The target is an ASCH domain-containing protein from Bacillota, possibly a single domain of it: MIYKMKLLENEFNNIKHNGKILEVRLNDEKRKNIKSGDEIIFYKLPYMKEYIGVYVEQVYVFSSFLEVYTKFPKEYFGYSNISMEEIMKKIYTIYTKEQEKVKGVMVIKFRVESKSYQ

The starting design is an 80-residue minibinder: SRRKVEAIIEFARKAGAKYPELRKPAEEFLEKFSKAVKIGERAIPDVYGEFSREGLADGFDVHRMLENFLDQVEEEEKKQ

Predicted structure:
């Protein structure tokens, strides 16, 4: 299966340059079937002219965002020099506690395809 | 970009009015989205492109906010 996702410019660049290998989303209807061996194409916002193709290596599901950022080094998500408190504040500007409780949280570990850069 | 912002606001209001289960999600989205747009206008005029690179270091991701709301609308519409 091939999925398409969008990343902010800094998140996209973190894949290219800074060792980002984890992406976090709600475990919602659009994403819950993503599994090992699937492919994702990440498009660089805002113009979506650049993209990176990746293979899904592993998917993890957690009940909360706090568990996610406690489990894995922050650097694997592309974060540096940012506190846990600041990460949580940013996350809850996008999602609500109710969504987190009802849907759960998905972590996608991926590996970049060597031929994916354009 | 101001026309696009206003269209998003109108869409969210209409979705909240049409589906009772979306009333609270739409209100929450509009509050967060309006705040993010206001901060972006002070720092960078183009909230959808240039804003996200420079004006949202404070933690707002308007693309993810909008995506999250649109996903909730889509899920509610599938119940109809």
């Amino acid at each position: 299966m091939i999925y398409k996702m969008k990343l902010l410019e800094n998140e996209f660049n973190n894949i290219k340059h800074n060792g980002k290998i984890l992406e976090v989303r709600l475990n919602d209807e659009k994403r819950k079937n993503i599994k090992s061996g699937d492919e994702i194409i990440f498009y660089k916002l805002p113009y979506m002219k650049e993209y990176i193709g990746v293979y899904v290596e592993q998917v993890y599901v957690f009940s909360s965002f706090l568990e996610v950022y406690t489990k894995f080094p922050k650097e694997y998500f592309g974060y540096s020099n940012i506190s846990m408190e600041e990460i949580m504040k940013k996350i809850y500007t996008i999602y609500t506690k109710e969504q987190e409780k009802v849907k759960g949280v998905m972590v996608i570990k991926f590996r970049v395809e060597s031929k994916s850069y354009q | 970009s101001r026309r696009k912002v206003e269209a998003i606001i109108e869409f969210a209001r209409k979705a909240g009015a049409k589906y009772p289960e979306l009333r609270k999600p739409a209100e929450e989205f509009l509050e967060k989205f309006s705040k993010a747009v206001k901060i972006g206008e002070r720092a960078i005029p183009d909230v959808y492109g240039e804003f996200s690179r420079e004006g949202l270091a404070d933690g707002f991701d308007v693309h993810r906010m909008l995506e999250n709301f649109l996903d909730q609308v889509e899920e509610e519409e599938k119940k109809q």

The target site combines a charged patch, where Arg25, Lys30 and Arg31 lie near Glu23 and Asp28, with a less polar stretch from Tyr92 to Tyr95. Leu8 and a loop from Leu45 to Met48 offer further hydrophobic surface. The binder starts with most of its contacts on helix 4. Every structure and effect described here is predicted, and none rests on a binding measurement. Each trial modifies the best design so far, called the incumbent, and its changes are kept only if they improve on it.

Trial 1 combines E50D and D71H. Binder Glu50, in helix 3, has no stable target contact, whereas Asp71, in helix 4, forms salt bridges with target Lys30 and Arg31, close to Asp28. The variant greatly underperforms in silico and cannot be placed reliably on the target. Loss of the bridging carboxylate is the likeliest cause, although the changes are not separated.

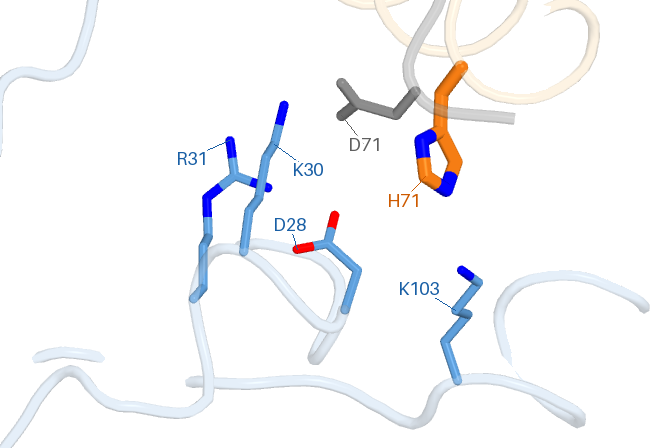
D71H beside target Asp28, Lys30, Arg31 and Lys103, with the old side chain gray, the new one orange and the target residues blue. In every panel, a dashed line is a polar contact in that particular model; the discussion ignores those that don't recur across predictions.

Trial 2 makes R64W and N68S in helix 4. Arg64 pairs with target Glu23, hydrogen-bonds to Tyr95 and the Val24 backbone, and lies against Arg25 and Ile94. Asn68 rests on target Tyr95 and hydrogen-bonds to Gln99 and the Ile94 backbone. The modelled interaction gets much weaker, leaving no dependable arrangement. Bulky tryptophan and short serine probably cannot reproduce this polar network.

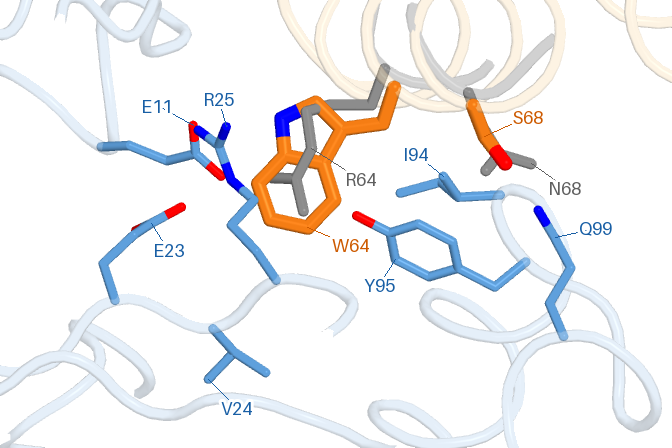
R64W and N68S overlaid on the earlier pose, with target Glu23, Val24, Ile94, Tyr95 and Gln99.

Trial 3, E50A, truncates the binder glutamate that lacks a steady partner. Predicted binding is essentially unchanged, and the incumbent stays. Alanine also makes no lasting contact, while binder Arg53 loses its salt bridge to target Glu9, suggesting that this bridge matters little.

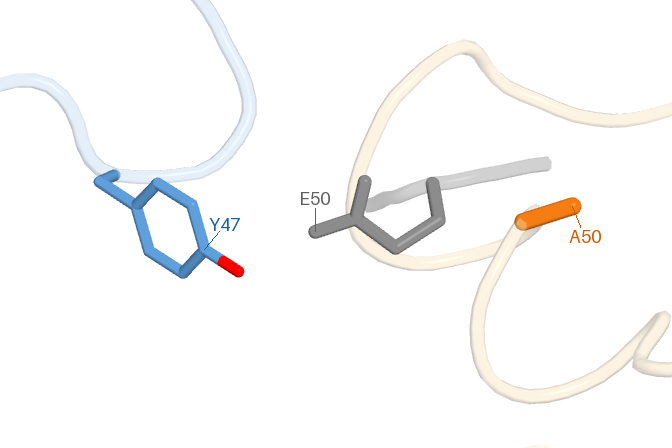
E50A near target Tyr47.

In trial 4, E50K at the same position accompanies E67Q in helix 4, where Glu67 bridges to target Arg25 and Arg31. The pair is predicted to diminish binding severely. No reliable complex emerges, plausibly because neutral glutamine cannot balance the arginines, though the added lysine may contribute.

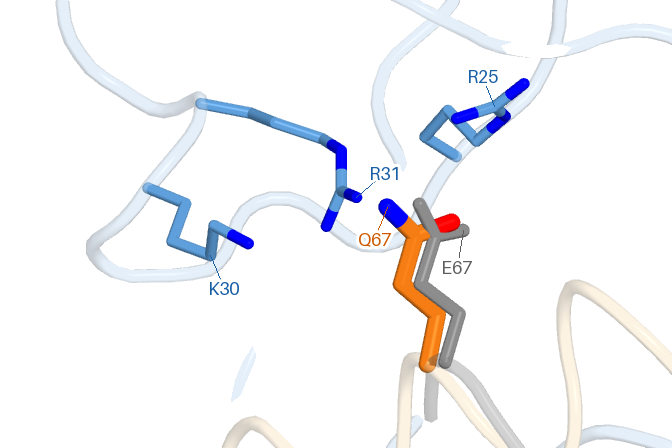
E67Q overlaid on the earlier pose, with target Arg25, Lys30 and Arg31.

Trial 5 introduces G49V in helix 3, where glycine has no regular contact, and H63L in helix 4, where histidine leans on target Leu45. This design underperforms in silico. Val49 grazes target Pro46 and Tyr47, and Leu63 meets target Leu8 and Leu45, but binder Phe60 and Asp61 part from target Thr93 and Leu8, respectively. The new hydrophobic contacts may come at the expense of the binder loop's fit.

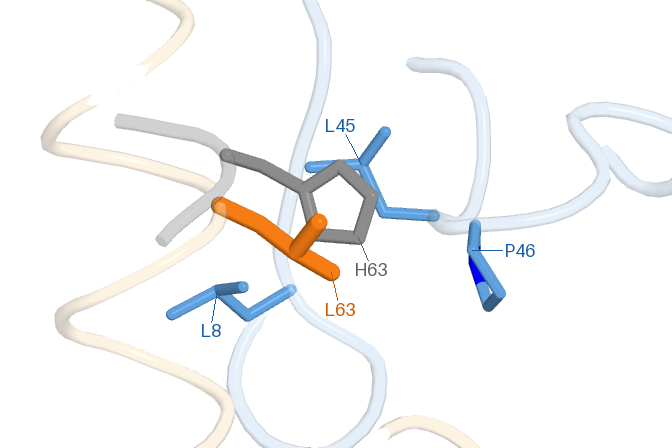
H63L with target Leu8, Leu45 and Pro46.

Trial 6, D71K, reverses the charge facing target Lys30 and Arg31. The modelled interaction becomes far weaker, and the binder's placement is uncertain. This isolated change suggests that attraction to those basic residues outweighs any repulsion from target Asp28.

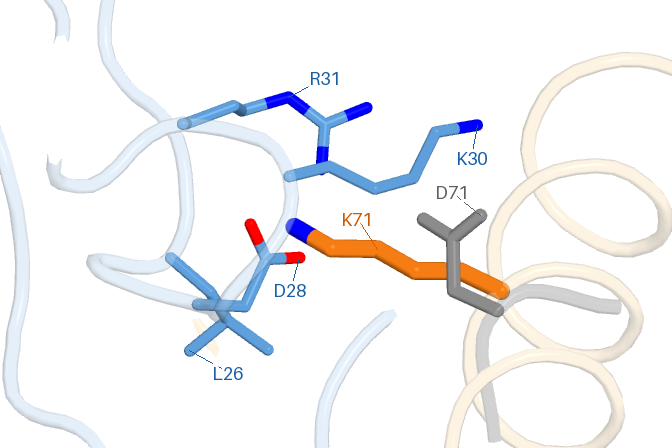
D71K overlaid on the earlier pose, with target Asp28, Lys30 and Arg31.

Trial 7 joins R64V with E67Q, replacing the binder's partners for target Glu23 and for Arg25 and Arg31. It underperforms by a wide margin in silico, without a trustworthy binding geometry. Lost charge pairing is again a reasonable explanation, but the share of each change is unknown.

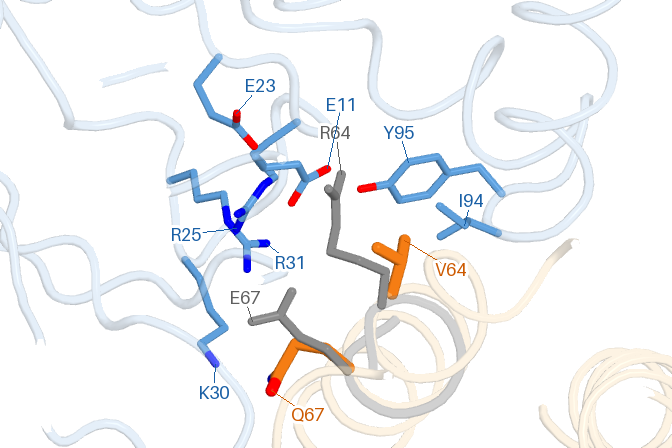
R64V and E67Q overlaid on the earlier pose, with target Glu23, Arg25, Arg31 and Tyr95.

Trial 8 makes K32R in helix 2, where lysine hydrogen-bonds to the backbone of target Tyr92 and contacts Thr93. The variant is level with the incumbent in silico and is not kept. Arginine retains only the Thr93 contact, so the hydrogen bond appears dispensable.

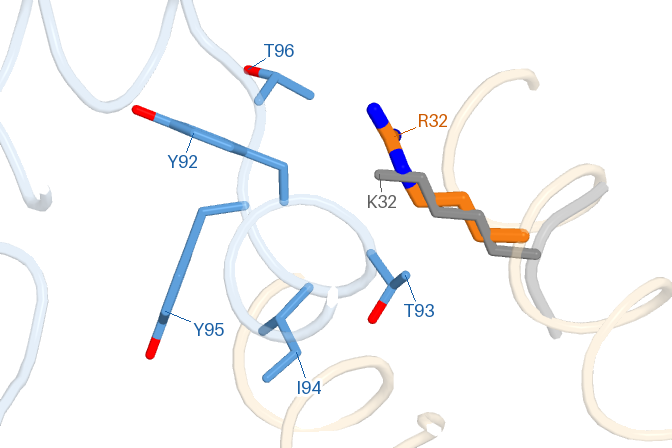
K32R beside target Tyr92 to Thr96.

Trial 9, K32Q, puts a neutral amide in place of that same lysine beside target Tyr92 and Thr93. It is predicted to boost binding and becomes the incumbent. Gln32 keeps the Thr93 contact without the hydrogen bond. Elsewhere, binder Arg64 gains packing against target Tyr95, and binder Arg53 loses its bridge to Glu9. The benefit may therefore be indirect, through better seating of helix 4.

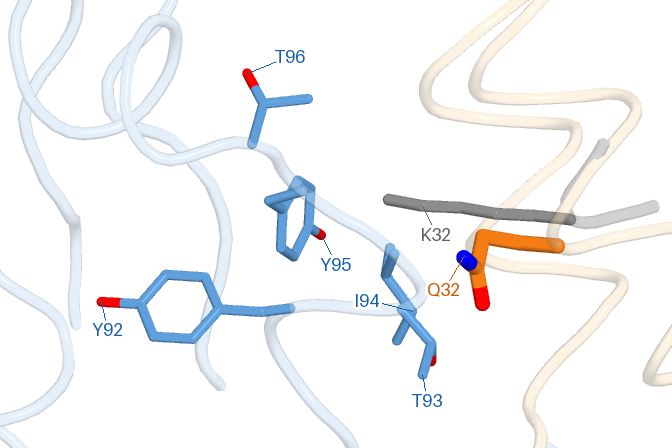
K32Q beside target Tyr92 to Thr96.

Trial 10 pairs S52A with D61N. Ser52, in helix 3, brushes target Pro46, while Asp61, in a binder loop, touches target Leu8 near the like-charged Glu11. The modelled interaction weakens sharply. Asn61 still meets Leu8, Ala52 has no stable partner, and binder Arg64 loses its packing with target Tyr95. Any relief of repulsion seems insufficient, and these small differences hardly explain so large a decline.

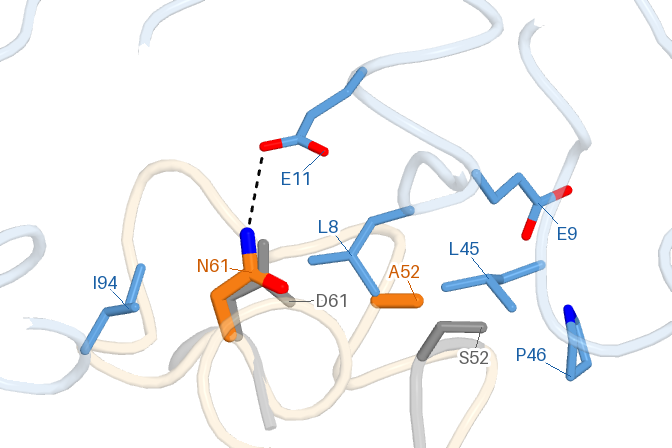
D61N and S52A with target Leu8, Glu11, Pro46 and Ile94.

Trial 11 applies G59Q to a loop glycine that skims target Lys90, and E67K to the glutamate paired with target Arg25 and Arg31. Together they are predicted to diminish binding greatly, and no credible pose results. Lysine facing arginines is probably repulsive, and losing glycine could also strain the loop.

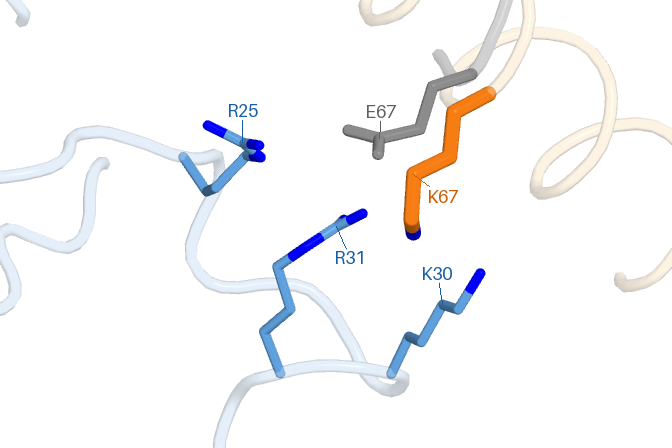
E67K overlaid on the earlier pose, with target Arg25, Lys30 and Arg31.

Trial 12 combines G49F, at the unengaged helix 3 glycine, with M65S in helix 4, where methionine lies against target Thr93 and Ile94. In silico, the design underperforms heavily. Phe49 settles on target Pro46 and Tyr47, and Ser65 hydrogen-bonds to the Thr93 backbone. Binder Asp61 gains contact with Ile94, while binder Gln32 leaves Thr93. The gains may not repay the lost methionine packing, or position 49 may tolerate bulk poorly.

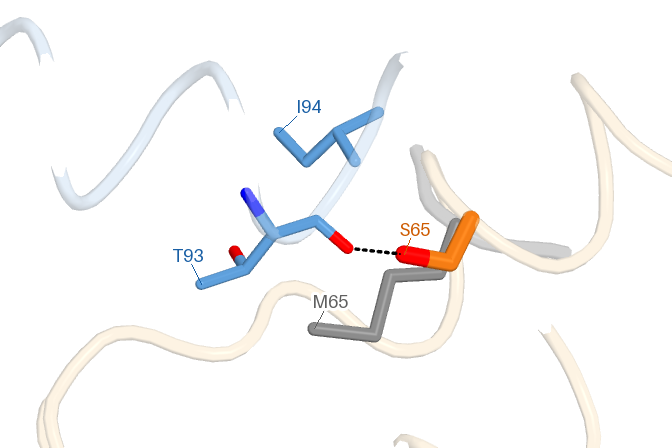
M65S with target Thr93 and Ile94.

Trial 13, Q72R, lengthens a helix 4 residue in marginal contact with target Gln99. The modelled interaction gets weaker, even though arginine contacts Gln99 and forms a salt bridge with target Glu98. The contacts do not explain this, although extra positive charge near a basic site could be unfavorable.

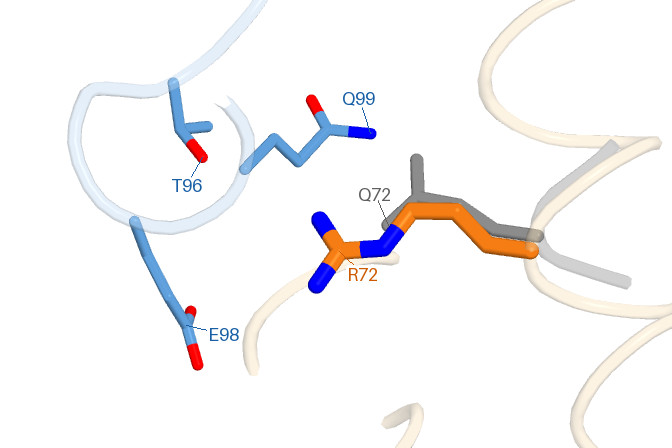
Q72R with target Thr96, Glu98 and Gln99.

Trial 14 makes S52T and R53Y in helix 3, where both original residues lightly touch target Pro46. The variant outperforms the incumbent in silico and replaces it, carrying K32Q along. Neither new residue holds a steady contact, but binder Glu28 now meets target Thr96, and binder Glu75 meets target Glu29. A shift in the binder's seating is plausible, with neither change individually credited.

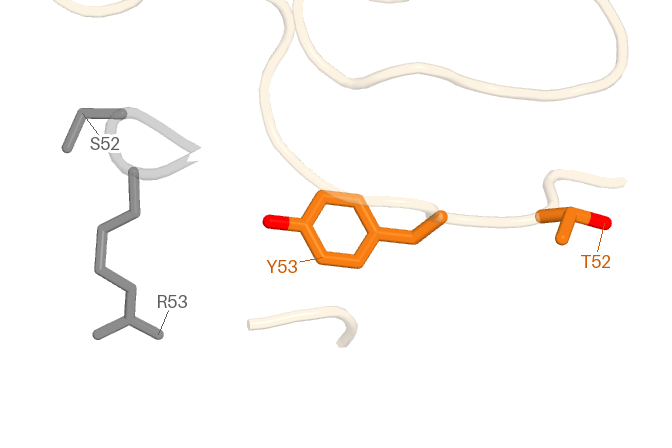
R53Y and S52T, with the old binder overlaid on the new pose and no target residue near enough to draw.

Trial 15, P45L, replaces a helix 3 proline that has no persistent target contact. The change is predicted to diminish binding. Leucine likewise finds no partner, and binder Phe51 gains contact with target Pro46, so the contacts leave the decline unexplained.

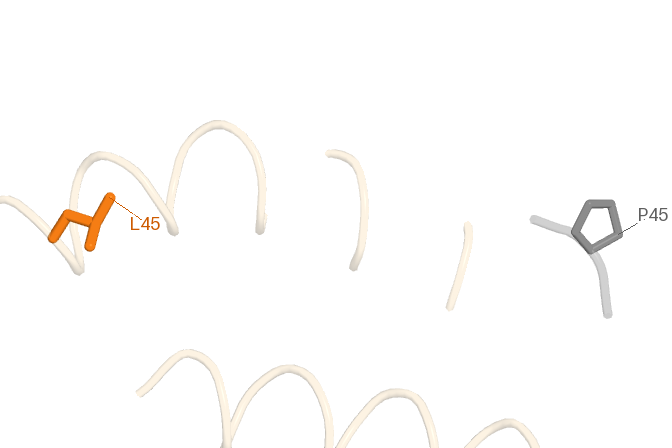
P45L, with the old binder overlaid on the new pose and no target residue near enough to draw.

Trial 16 combines P45L, at that unengaged proline, with Q32K, at the glutamine resting on target Thr93. The modelled interaction gets much stronger, and both changes are kept. Binder Leu45 now lies against target Tyr47 and Met48, while Lys32 has no steady contact. Binder Arg42 contacts Tyr47, Asp46 hydrogen-bonds to it, and binder Tyr19 reaches Thr93. Packing is lost between binder Glu28, Asp61 and Arg64 and target Thr96, Leu8 and Tyr95, respectively. Covering the hydrophobic target loop probably drives the gain. Since P45L alone was unfavorable and glutamine was earlier preferred at position 32, the changes appear to depend on their context.

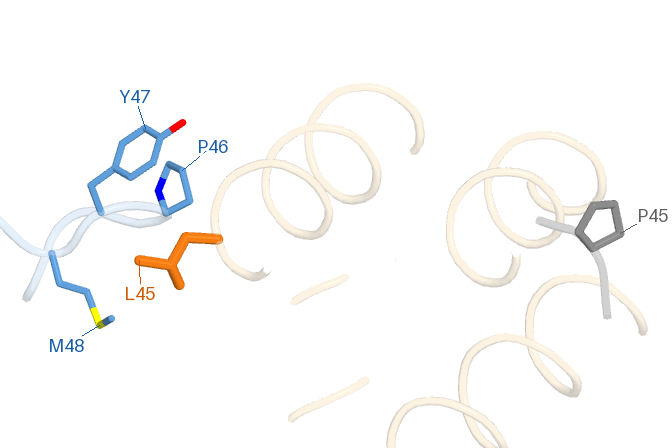
P45L with target Pro46, Tyr47 and Met48, the old binder overlaid on the new pose.

The trial 16 design is the best overall and far outperforms the start in silico. It carries P45L, S52T and R53Y, with Lys32 restored: SRRKVEAIIEFARKAGAKYPELRKPAEEFLEKFSKAVKIGERAILDVYGEFTYEGLADGFDVHRMLENFLDQVEEEEKKQ

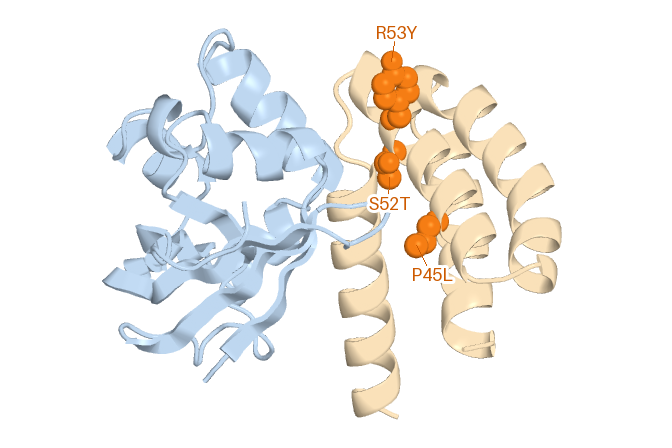
The final complex, with the target pale blue, the binder pale orange and side chains that differ from the start as orange spheres.

The predictions favor a binder whose helix 4 complements the target's charges and backbone. Acidic side chains at binder positions 67 and 71 face target Arg25, Lys30 and Arg31, with the clearest evidence for Asp71. Binder Arg64 and Asn68 supply the polar network around target Glu23, Val24, Ile94 and Tyr95, and hydrophobic Met65 covers Ile94, although these were altered only in combinations. On helix 3, the models favor leucine at position 45 against target Tyr47 and Met48, in the company of binder Lys32, Thr52 and Tyr53, while position 50 tolerates alanine. They disfavor designs that neutralize or reverse the acids at 67 and 71, replace Arg64 with a hydrophobic residue or put arginine at 72. An added contact is not enough by itself, and every predicted improvement leaves the helix 4 sequence intact.